Student: The target is a peptide maturation system acyl carrier-related protein from Eubacteriales.

Target sequence: MEQEKKLESIFEKYTNICFDDMDNRFKNIPLLDTELNIRPIILMLVLLDIESQYSIKLSRSKVINGEFSTFNSILKMIEEN

Starting antibody Fv, numbered sequentially along each chain: VH: EVQLVQSGAEVKKPGESLKISCKGSGYTSTVFSIGWVRQMPGKGLEWMGMIFFPGSLTRYSPSFQGQVTISADKSITTAYLQWSSLKASDTAMYYCARKSFSRDEEGKMPWGQGTLVTVSS VL: DIVMTQTPLSSPVTLGQPASISCRSSQSLVKKYGDSLLSWLQQRPGQPPRLLIYKASNRGSGVPDRFSGSGAGTDFTLKISRVEAEDVGVYYCMQYFQGPYTFGGGTKVEIK

The predicted pose of the binder on its target:
Amino acid sequence: MEQEKKLESIFEKYTNICFDDMDNRFKNIPLLDTELNIRPIILMLVLLDIESQYSIKLSRSKVINGEFSTFNSILKMIEEN
Amino acid sequence: EVQLVQSGAEVKKPGESLKISCKGSGYTSTVFSIGWVRQMPGKGLEWMGMIFFPGSLTRYSPSFQGQVTISADKSITTAYLQWSSLKASDTAMYYCARKSFSRDEEGKMPWGQGTLVTVSS
Amino acid sequence: DIVMTQTPLSSPVTLGQPASISCRSSQSLVKKYGDSLLSWLQQRPGQPPRLLIYKASNRGSGVPDRFSGSGAGTDFTLKISRVEAEDVGVYYCMQYFQGPYTFGGGTKVEIK
Repeated sequence: MEQEKKLESIFEKYTNICFDDMDNRFKNIPLLDTELNIRPIILMLVLLDIESQYSIKLSRSKVINGEFSTFNSILKMIEEN
Repeated sequence: EVQLVQSGAEVKKPGESLKISCKGSGYTSTVFSIGWVRQMPGKGLEWMGMIFFPGSLTRYSPSFQGQVTISADKSITTAYLQWSSLKASDTAMYYCARKSFSRDEEGKMPWGQGTLVTVSS
Repeated sequence: DIVMTQTPLSSPVTLGQPASISCRSSQSLVKKYGDSLLSWLQQRPGQPPRLLIYKASNRGSGVPDRFSGSGAGTDFTLKISRVEAEDVGVYYCMQYFQGPYTFGGGTKVEIK
């Protein structure tokens, strides 16, 4: 899906991780610290670029409560907008 | 510059346990997998499974699920392949290989030198 | 499991002549955005495997330009434009589209 490809490019831009090469189950690995070790400030930049490139605003309550936590959960947030 | 160095050859008897290692060095990326590949004498390559770094998630080929354990020690960048009870049919060369999920390493797949395991009574 | 079928099993080649190896997968290896997740590996006698080609057609680091890969989907070809003595060995295709990752049965290239 074109939405998934765009999200992959956003993540590569800020993290240098090529999610497009990953088995889909690895796209469910938590992005922060002990798992993929992506720093919170980097995820904030990803969030802002998602909102810009998709012309959407993601629910801040959903972001805070942990739905903005894996590649696939973020893709689902985008698709539900 | 990226290197994978495996532990030395092993001669074992059926029923014994074994843990072999694959130590990496020279990595520029922190997100990668280490896969284990079996090559039985005179045969082709068989993918056994892999371990994902940094989170240590493992994935096994169905043929090897429950037959071996793949693990890691992240502090020394080492992956392990382990048997609790060896069989004569485990006699083979075992390789480790690294796949990075960074674009600047896309054309690289370092392999270890191999560990020959011989299991005979 | 995705079955990978290689032909021929053996490819004796006159030095300096081309060699061509085929690999067919039991299902498409194309990600939805166009890349085929197929690698070609070379195993020289007594050595570990070495990456030659990734994503069906891209040469790995340090791989000579006499090696080329082509194909997409289910049908793939490795070509060696001019076989050299150092090219003797067994060549494998490997899919990494879907676990468990699987290899072809291998093709032995030798000088006749």

Every structure and binding outcome here is computed, not measured.

The first design is VH R59Y + VL Y33W. VH Arg59 forms a salt bridge with target Asp23 but lies against the like-charged Arg25. VL Tyr33 hydrogen-bonds to the backbone of target Met1 and Lys5. Does the variant show enhanced affinity over the start?

Tutor: No, predicted affinity is comparable. VH Tyr59 only grazes target Arg25 and Phe26, while VL Trp33 spreads over target Met1, Glu4, Lys5, Glu8 and Asp20, hydrogen-bonding to Glu8. Gains and losses may cancel. The start remains the template, meaning the best design so far, on which the next is built.

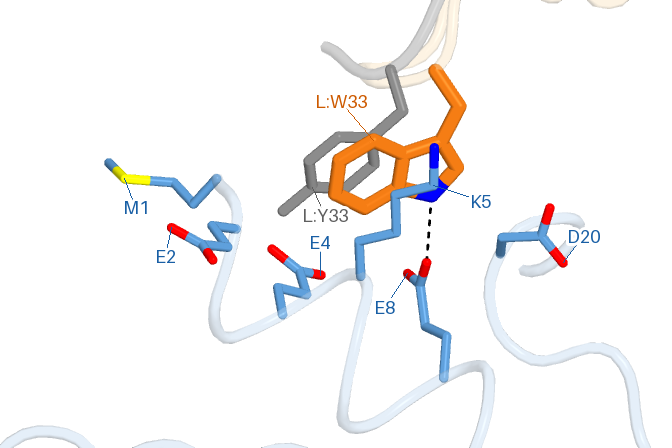
VL Y33W, with the old side chain gray, the new one orange, and target residues including Met1, Lys5 and Glu8 blue. Throughout, dashed lines are the polar contacts of just the one model drawn; the text follows the consensus of the predictions, so the two can differ.

Student: VH Phe101 shares a backbone hydrogen bond with target Cys18 and rests on Asp21 and Met22, while VL Tyr33 contacts target Met1 and Lys5. In the model, does VH F101Y + VL Y33K tighten or loosen the complex?

Tutor: It tightens the modelled complex and becomes the template. VH Tyr101 keeps the same contacts, and VL Lys33 trades the backbone hydrogen bonds for a salt bridge with target Glu12. A positive charge plausibly suits this acidic surface, but this design alone cannot separate the two mutations.

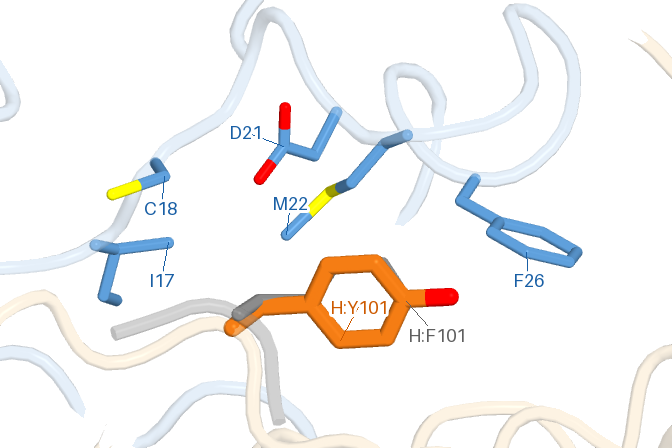
VH F101Y beside target Cys18, Asp21 and Met22.

Student: VH Phe52, in CDR-H2, lies against target Met22, Phe26 and Ile29. Is the F52I variant a stronger binder than the template?

Tutor: No, it is predicted to be far weaker. Ile52 touches target Asp23 instead, and neighbouring VH Met50 and Leu57 lose target Phe26 and Ile29, respectively. The broad ring probably organizes this hydrophobic cluster in a way a smaller, branched side chain cannot.

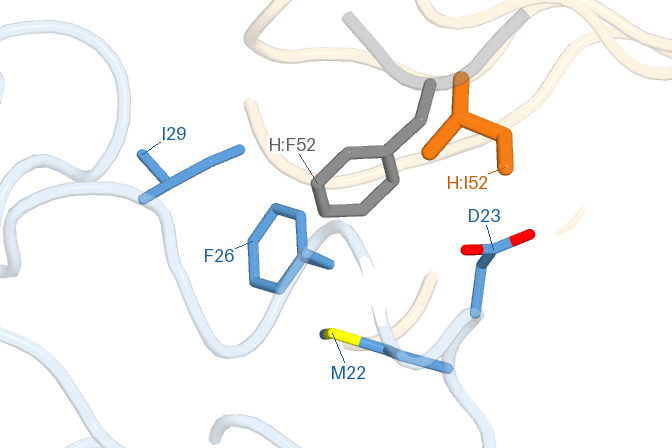
VH F52I with target Met22, Asp23, Phe26 and Ile29.

Student: VH Pro54 sits against Glu35 and Leu36 in a target loop. Would you rate P54G as positive, negative or null for affinity?

Tutor: Null, by the prediction, so proline stays. Gly54 only brushes target Ile29 and Glu35, but VH Phe52 now reaches target Leu36, which may make up for the missing ring.

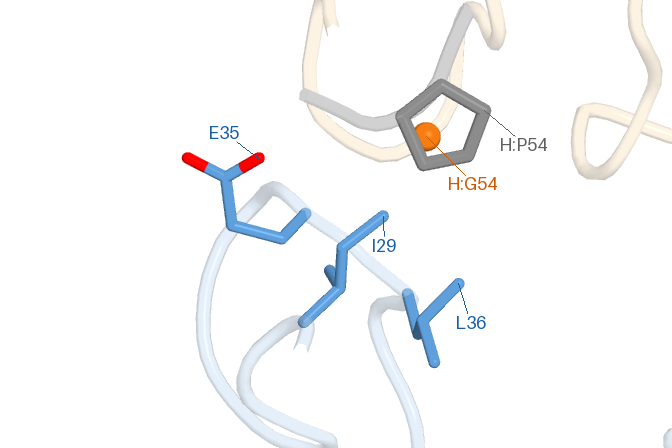
VH P54G near target Ile29, Glu35 and Leu36.

Student: VH Tyr101, in CDR-H3, bonds to the backbone of target Cys18 and covers Asp21 and Met22. What happens to binding if we go with Y101V?

Tutor: Predicted binding gets weaker. Val101 keeps the backbone bond and target Met22 but no longer reaches Asp21, which also loses its salt bridge to VH Lys99. A large ring may support that neighbouring charge pair.

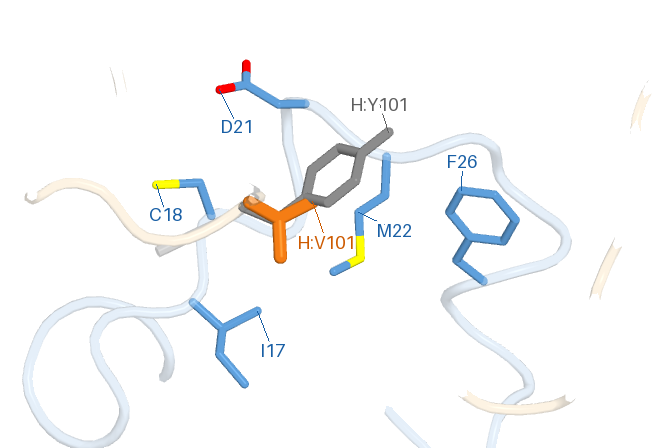
VH Y101V with target Cys18, Asp21 and Met22.

Student: Starting from the same tyrosine and its contacts, what is the expected outcome of VH Y101F?

Tutor: Probably unchanged binding in the model, and the template keeps tyrosine. Phe101 makes the same contacts, so the hydroxyl seems dispensable in this setting. This design is simply the start plus VL Y33K, which suggests that the lysine supplies most of the earlier gain.

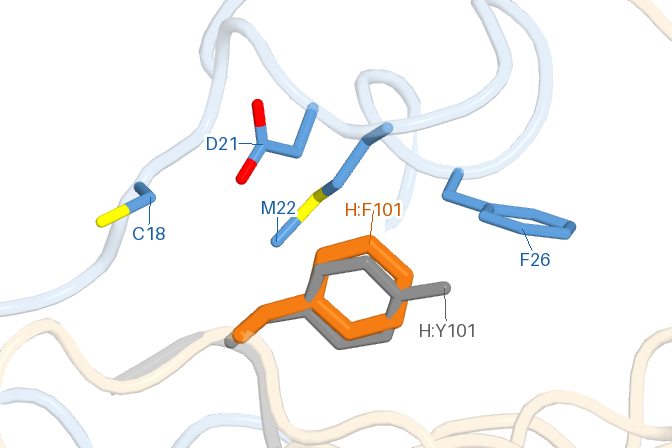
VH Y101F beside target Cys18, Asp21, Met22 and Phe26.

Student: VH Ser102 makes only glancing contact with target Asn16 and Cys18. Does S102L show enhanced affinity over the template?

Tutor: Yes, predicted affinity is enhanced, and this becomes the template. Leu102 settles against target Ile17, and VH Arg103 regains contact with target Cys18. The likely benefit is that leucine shields a hydrophobic loop residue from water, which a small polar serine does poorly.

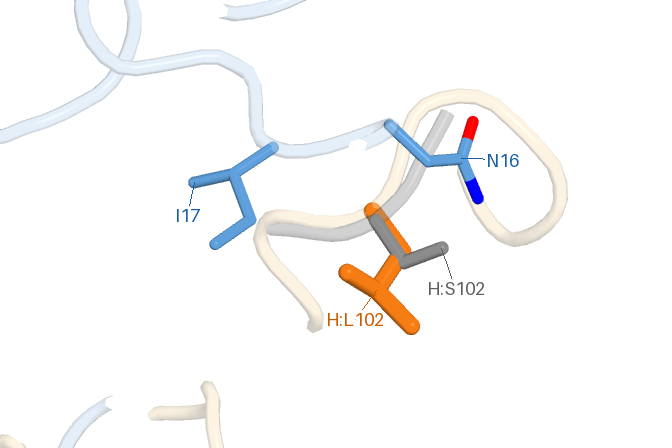
VH S102L with target Asn16 and Ile17.

Student: Here VH Phe52 touches target Met22 and Phe26, and VH Pro54 touches target Glu35 and Leu36. Does VH F52V + P54I tighten or loosen the complex?

Tutor: It loosens the modelled complex. Val52 retains only target Phe26, although Ile54 spans target Phe26, Ile29, Glu35 and Leu36. VH Met50 and Leu57 lose the same contacts as with F52I. Removing the aromatic ring is a plausible cause, but the two mutations are not separated here.

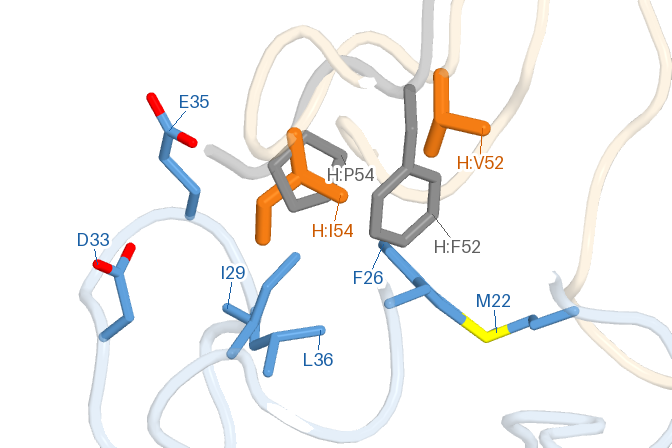
VH F52V + P54I among target Met22, Phe26, Ile29, Glu35 and Leu36.

Student: VH Val31, in CDR-H1, nestles against target Ile17 and Leu36. Is the V31I variant a stronger binder?

Tutor: No, it is predicted to be equivalent, so valine stays. Ile31 touches the same residues, suggesting that valine already covers the useful surface.

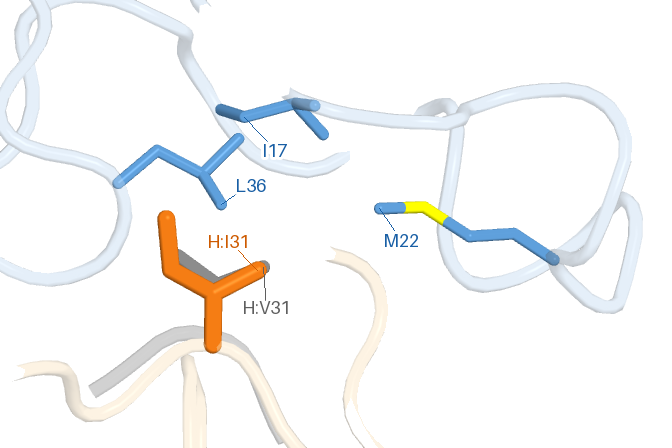
VH V31I with target Ile17, Met22 and Leu36.

Student: VH Pro54 rests on target Glu35 and Leu36, and the backbone of VH Gly55 hydrogen-bonds to that glutamate. How do you rate VH P54G + G55N: positive, negative or null?

Tutor: Strongly negative in the prediction. Gly54 hardly reaches target Glu35, while Asn55 lies against target Ile29 and Glu35. The backbone bond disappears, as do the salt bridge from VH Lys74 to target Glu35 and some nearby hydrophobic contacts. Since P54G alone is neutral on an earlier template, suspicion falls on G55N or the combination, perhaps because the turn needs glycine's backbone freedom at 55.

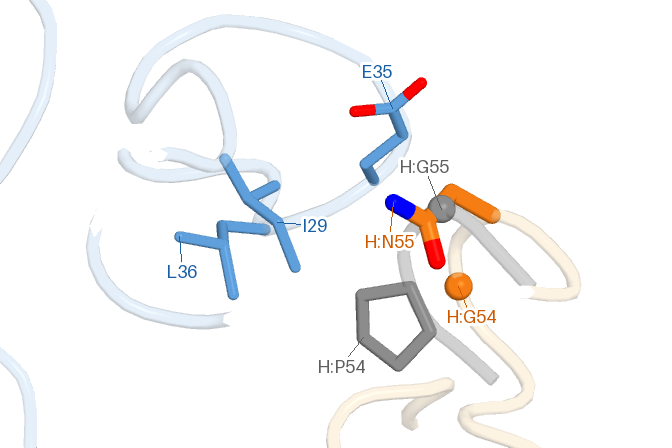
VH P54G + G55N beside target Ile29, Glu35 and Leu36.

Student: VH Met50 leans on target Phe26. What happens to binding with M50F?

Tutor: Nothing really; predicted binding is roughly unchanged, and methionine stays. Phe50 meets the same target ring, so either hydrophobic side chain seems adequate.

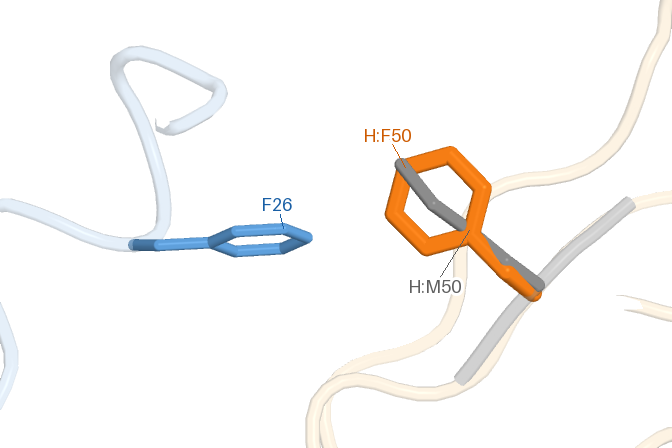
VH M50F with target Phe26.

Student: VH Tyr101 still contacts target Cys18, Asp21 and Met22, now with VH Leu102 beside it. What is the expected outcome of Y101F on this template?

Tutor: Diminished binding is expected, so tyrosine stays. Phe101 keeps all those contacts, so they do not explain the drop. The same mutation is neutral before S102L, so any preference for the hydroxyl may depend on its surroundings.

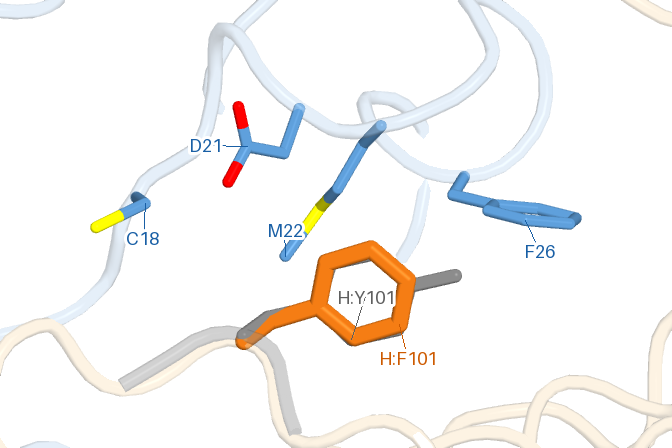
VH Y101F with target Cys18, Asp21, Met22 and Phe26.

Student: VH Lys99 forms a salt bridge with target Asp21. Does K99L show enhanced affinity?

Tutor: No, predicted affinity is diminished. Leu99 finds no lasting contact with the target, and VL Lys33 loses a salt bridge that it makes with target Asp20 in the template. These adjacent aspartates appear to favor positive partners.

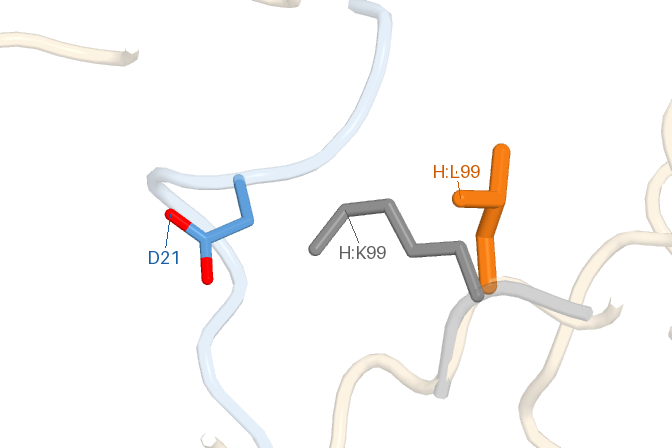
VH K99L near target Asp21.

Student: VL Lys32, in CDR-L1, forms a salt bridge with target Glu4 and touches target Lys5, with a backbone hydrogen bond to it. Does K32N tighten or loosen the complex?

Tutor: It tightens the modelled complex and becomes the template. Asn32 lies against target Lys5 and Glu8, hydrogen-bonding to Glu8 and, through its backbone, to target Asp20. VL Lys31 also settles onto that aspartate, and VL Lys55 pairs with target Asp21. The shorter, neutral residue may let the loop seat more closely, outweighing the lost salt bridges to target Glu4 and, from VL Lys33, to target Asp20.

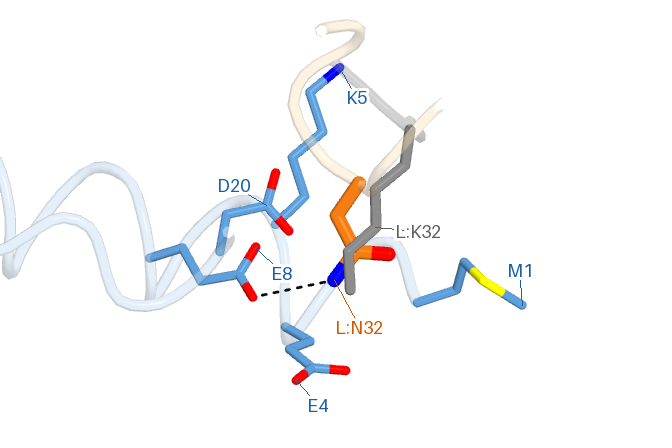
VL K32N with target Glu4, Lys5, Glu8 and Asp20.

Student: VH Leu57 touches target Phe26 and Ile29. VH Arg103 forms a salt bridge with target Glu12, touches Cys18 and bonds to the backbone of Asn16. Is VH L57M + R103S a stronger binder?

Tutor: No, it is predicted to be weaker. Met57 keeps leucine's contacts and adds target Arg25. Ser103 bonds to target Asn16 and still touches Glu12, but loses the salt bridge and the Cys18 contact. The missing charge may matter, though neither mutation is tested alone.

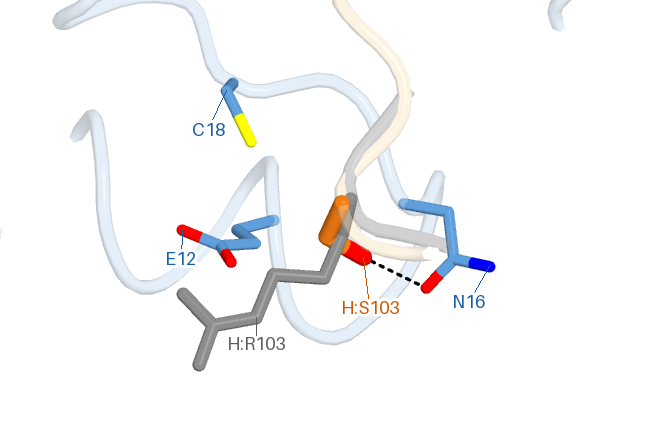
VH R103S beside target Glu12, Asn16 and Cys18.

Student: VL Leu37 just skims target Asp20 and Asp21. Is L37T positive, negative or null for affinity?

Tutor: Most likely null, according to the model, so leucine stays. Thr37 has no stable target contact. VH Lys99 and VL Lys55 both lose their salt bridges to target Asp21, and the contacts do not explain why that costs so little.

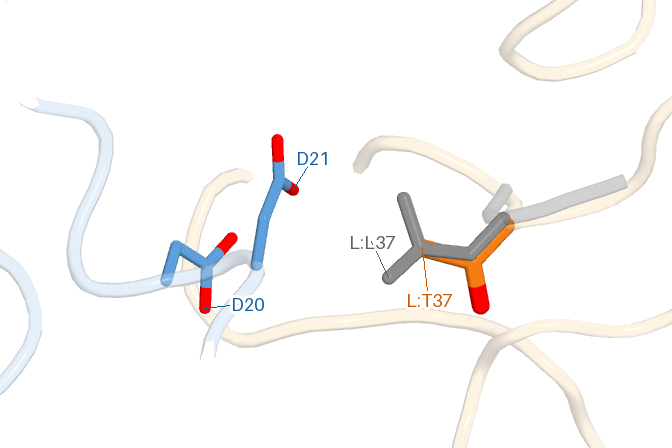
VL L37T near target Asp20 and Asp21.

Student: In this template, VH Phe52 contacts target Met22, Phe26 and Ile29. What happens to binding with F52V alone?

Tutor: Predicted binding gets much weaker. Val52 scarcely reaches target Phe26, and VH Met50 and Leu57 again lose their hold on target Phe26 and Ile29. This supports the idea that the ring holds the cluster together.

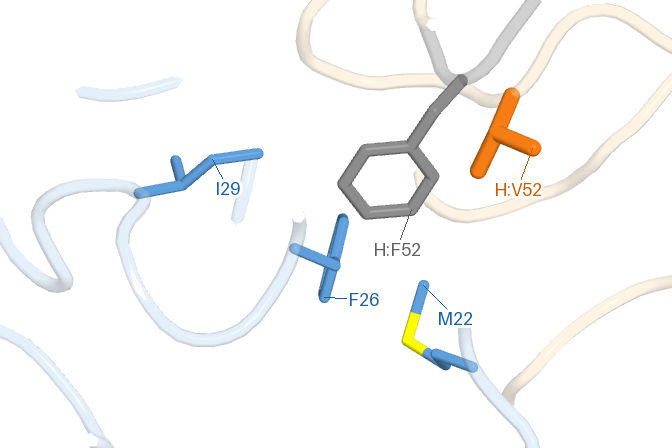
VH F52V with target Met22, Phe26 and Ile29.

Student: Which design ranks best overall?

Tutor: The one carrying VH F101Y + S102L and VL K32N + Y33K. It is predicted to bind far better than the start, and its interface is modelled with confidence.

Its sequence: VH: EVQLVQSGAEVKKPGESLKISCKGSGYTSTVFSIGWVRQMPGKGLEWMGMIFFPGSLTRYSPSFQGQVTISADKSITTAYLQWSSLKASDTAMYYCARKSYLRDEEGKMPWGQGTLVTVSS VL: DIVMTQTPLSSPVTLGQPASISCRSSQSLVKNKGDSLLSWLQQRPGQPPRLLIYKASNRGSGVPDRFSGSGAGTDFTLKISRVEAEDVGVYYCMQYFQGPYTFGGGTKVEIK

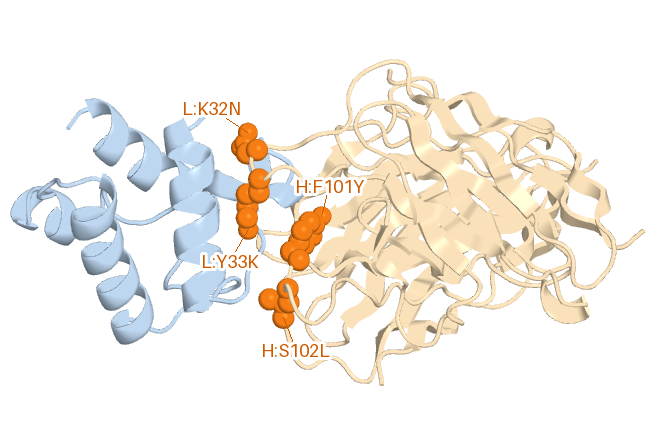
The whole final complex, with the target pale blue, the binder pale orange, and side chains that differ from the start as orange spheres.

Student: What does this target want from a binder?

Tutor: The predictions favor a hydrophobic core with polar and positive residues around it. VH Phe52 covers target Met22, Phe26 and Ile29, flanked by hydrophobic side chains at VH 50 and 57. Aliphatic residues at VH 31 and 102 cover target Ile17. VH 101 does best with an aromatic ring, preferably tyrosine once VH Leu102 is present.

Around that core, the favored design puts VL Lys33 and VH Arg103 by target Glu12, and VH Lys99 by target Asp21. Not every salt bridge matters equally, though, and at VL 32 a short, neutral hydrogen-bonding residue outranks lysine.

The predictions argue against smaller branched residues at VH 52 or 101 and against leucine at VH 99. With less certainty, because the evidence comes from paired mutations, they also favor leaving VH Gly55 and Arg103 in place.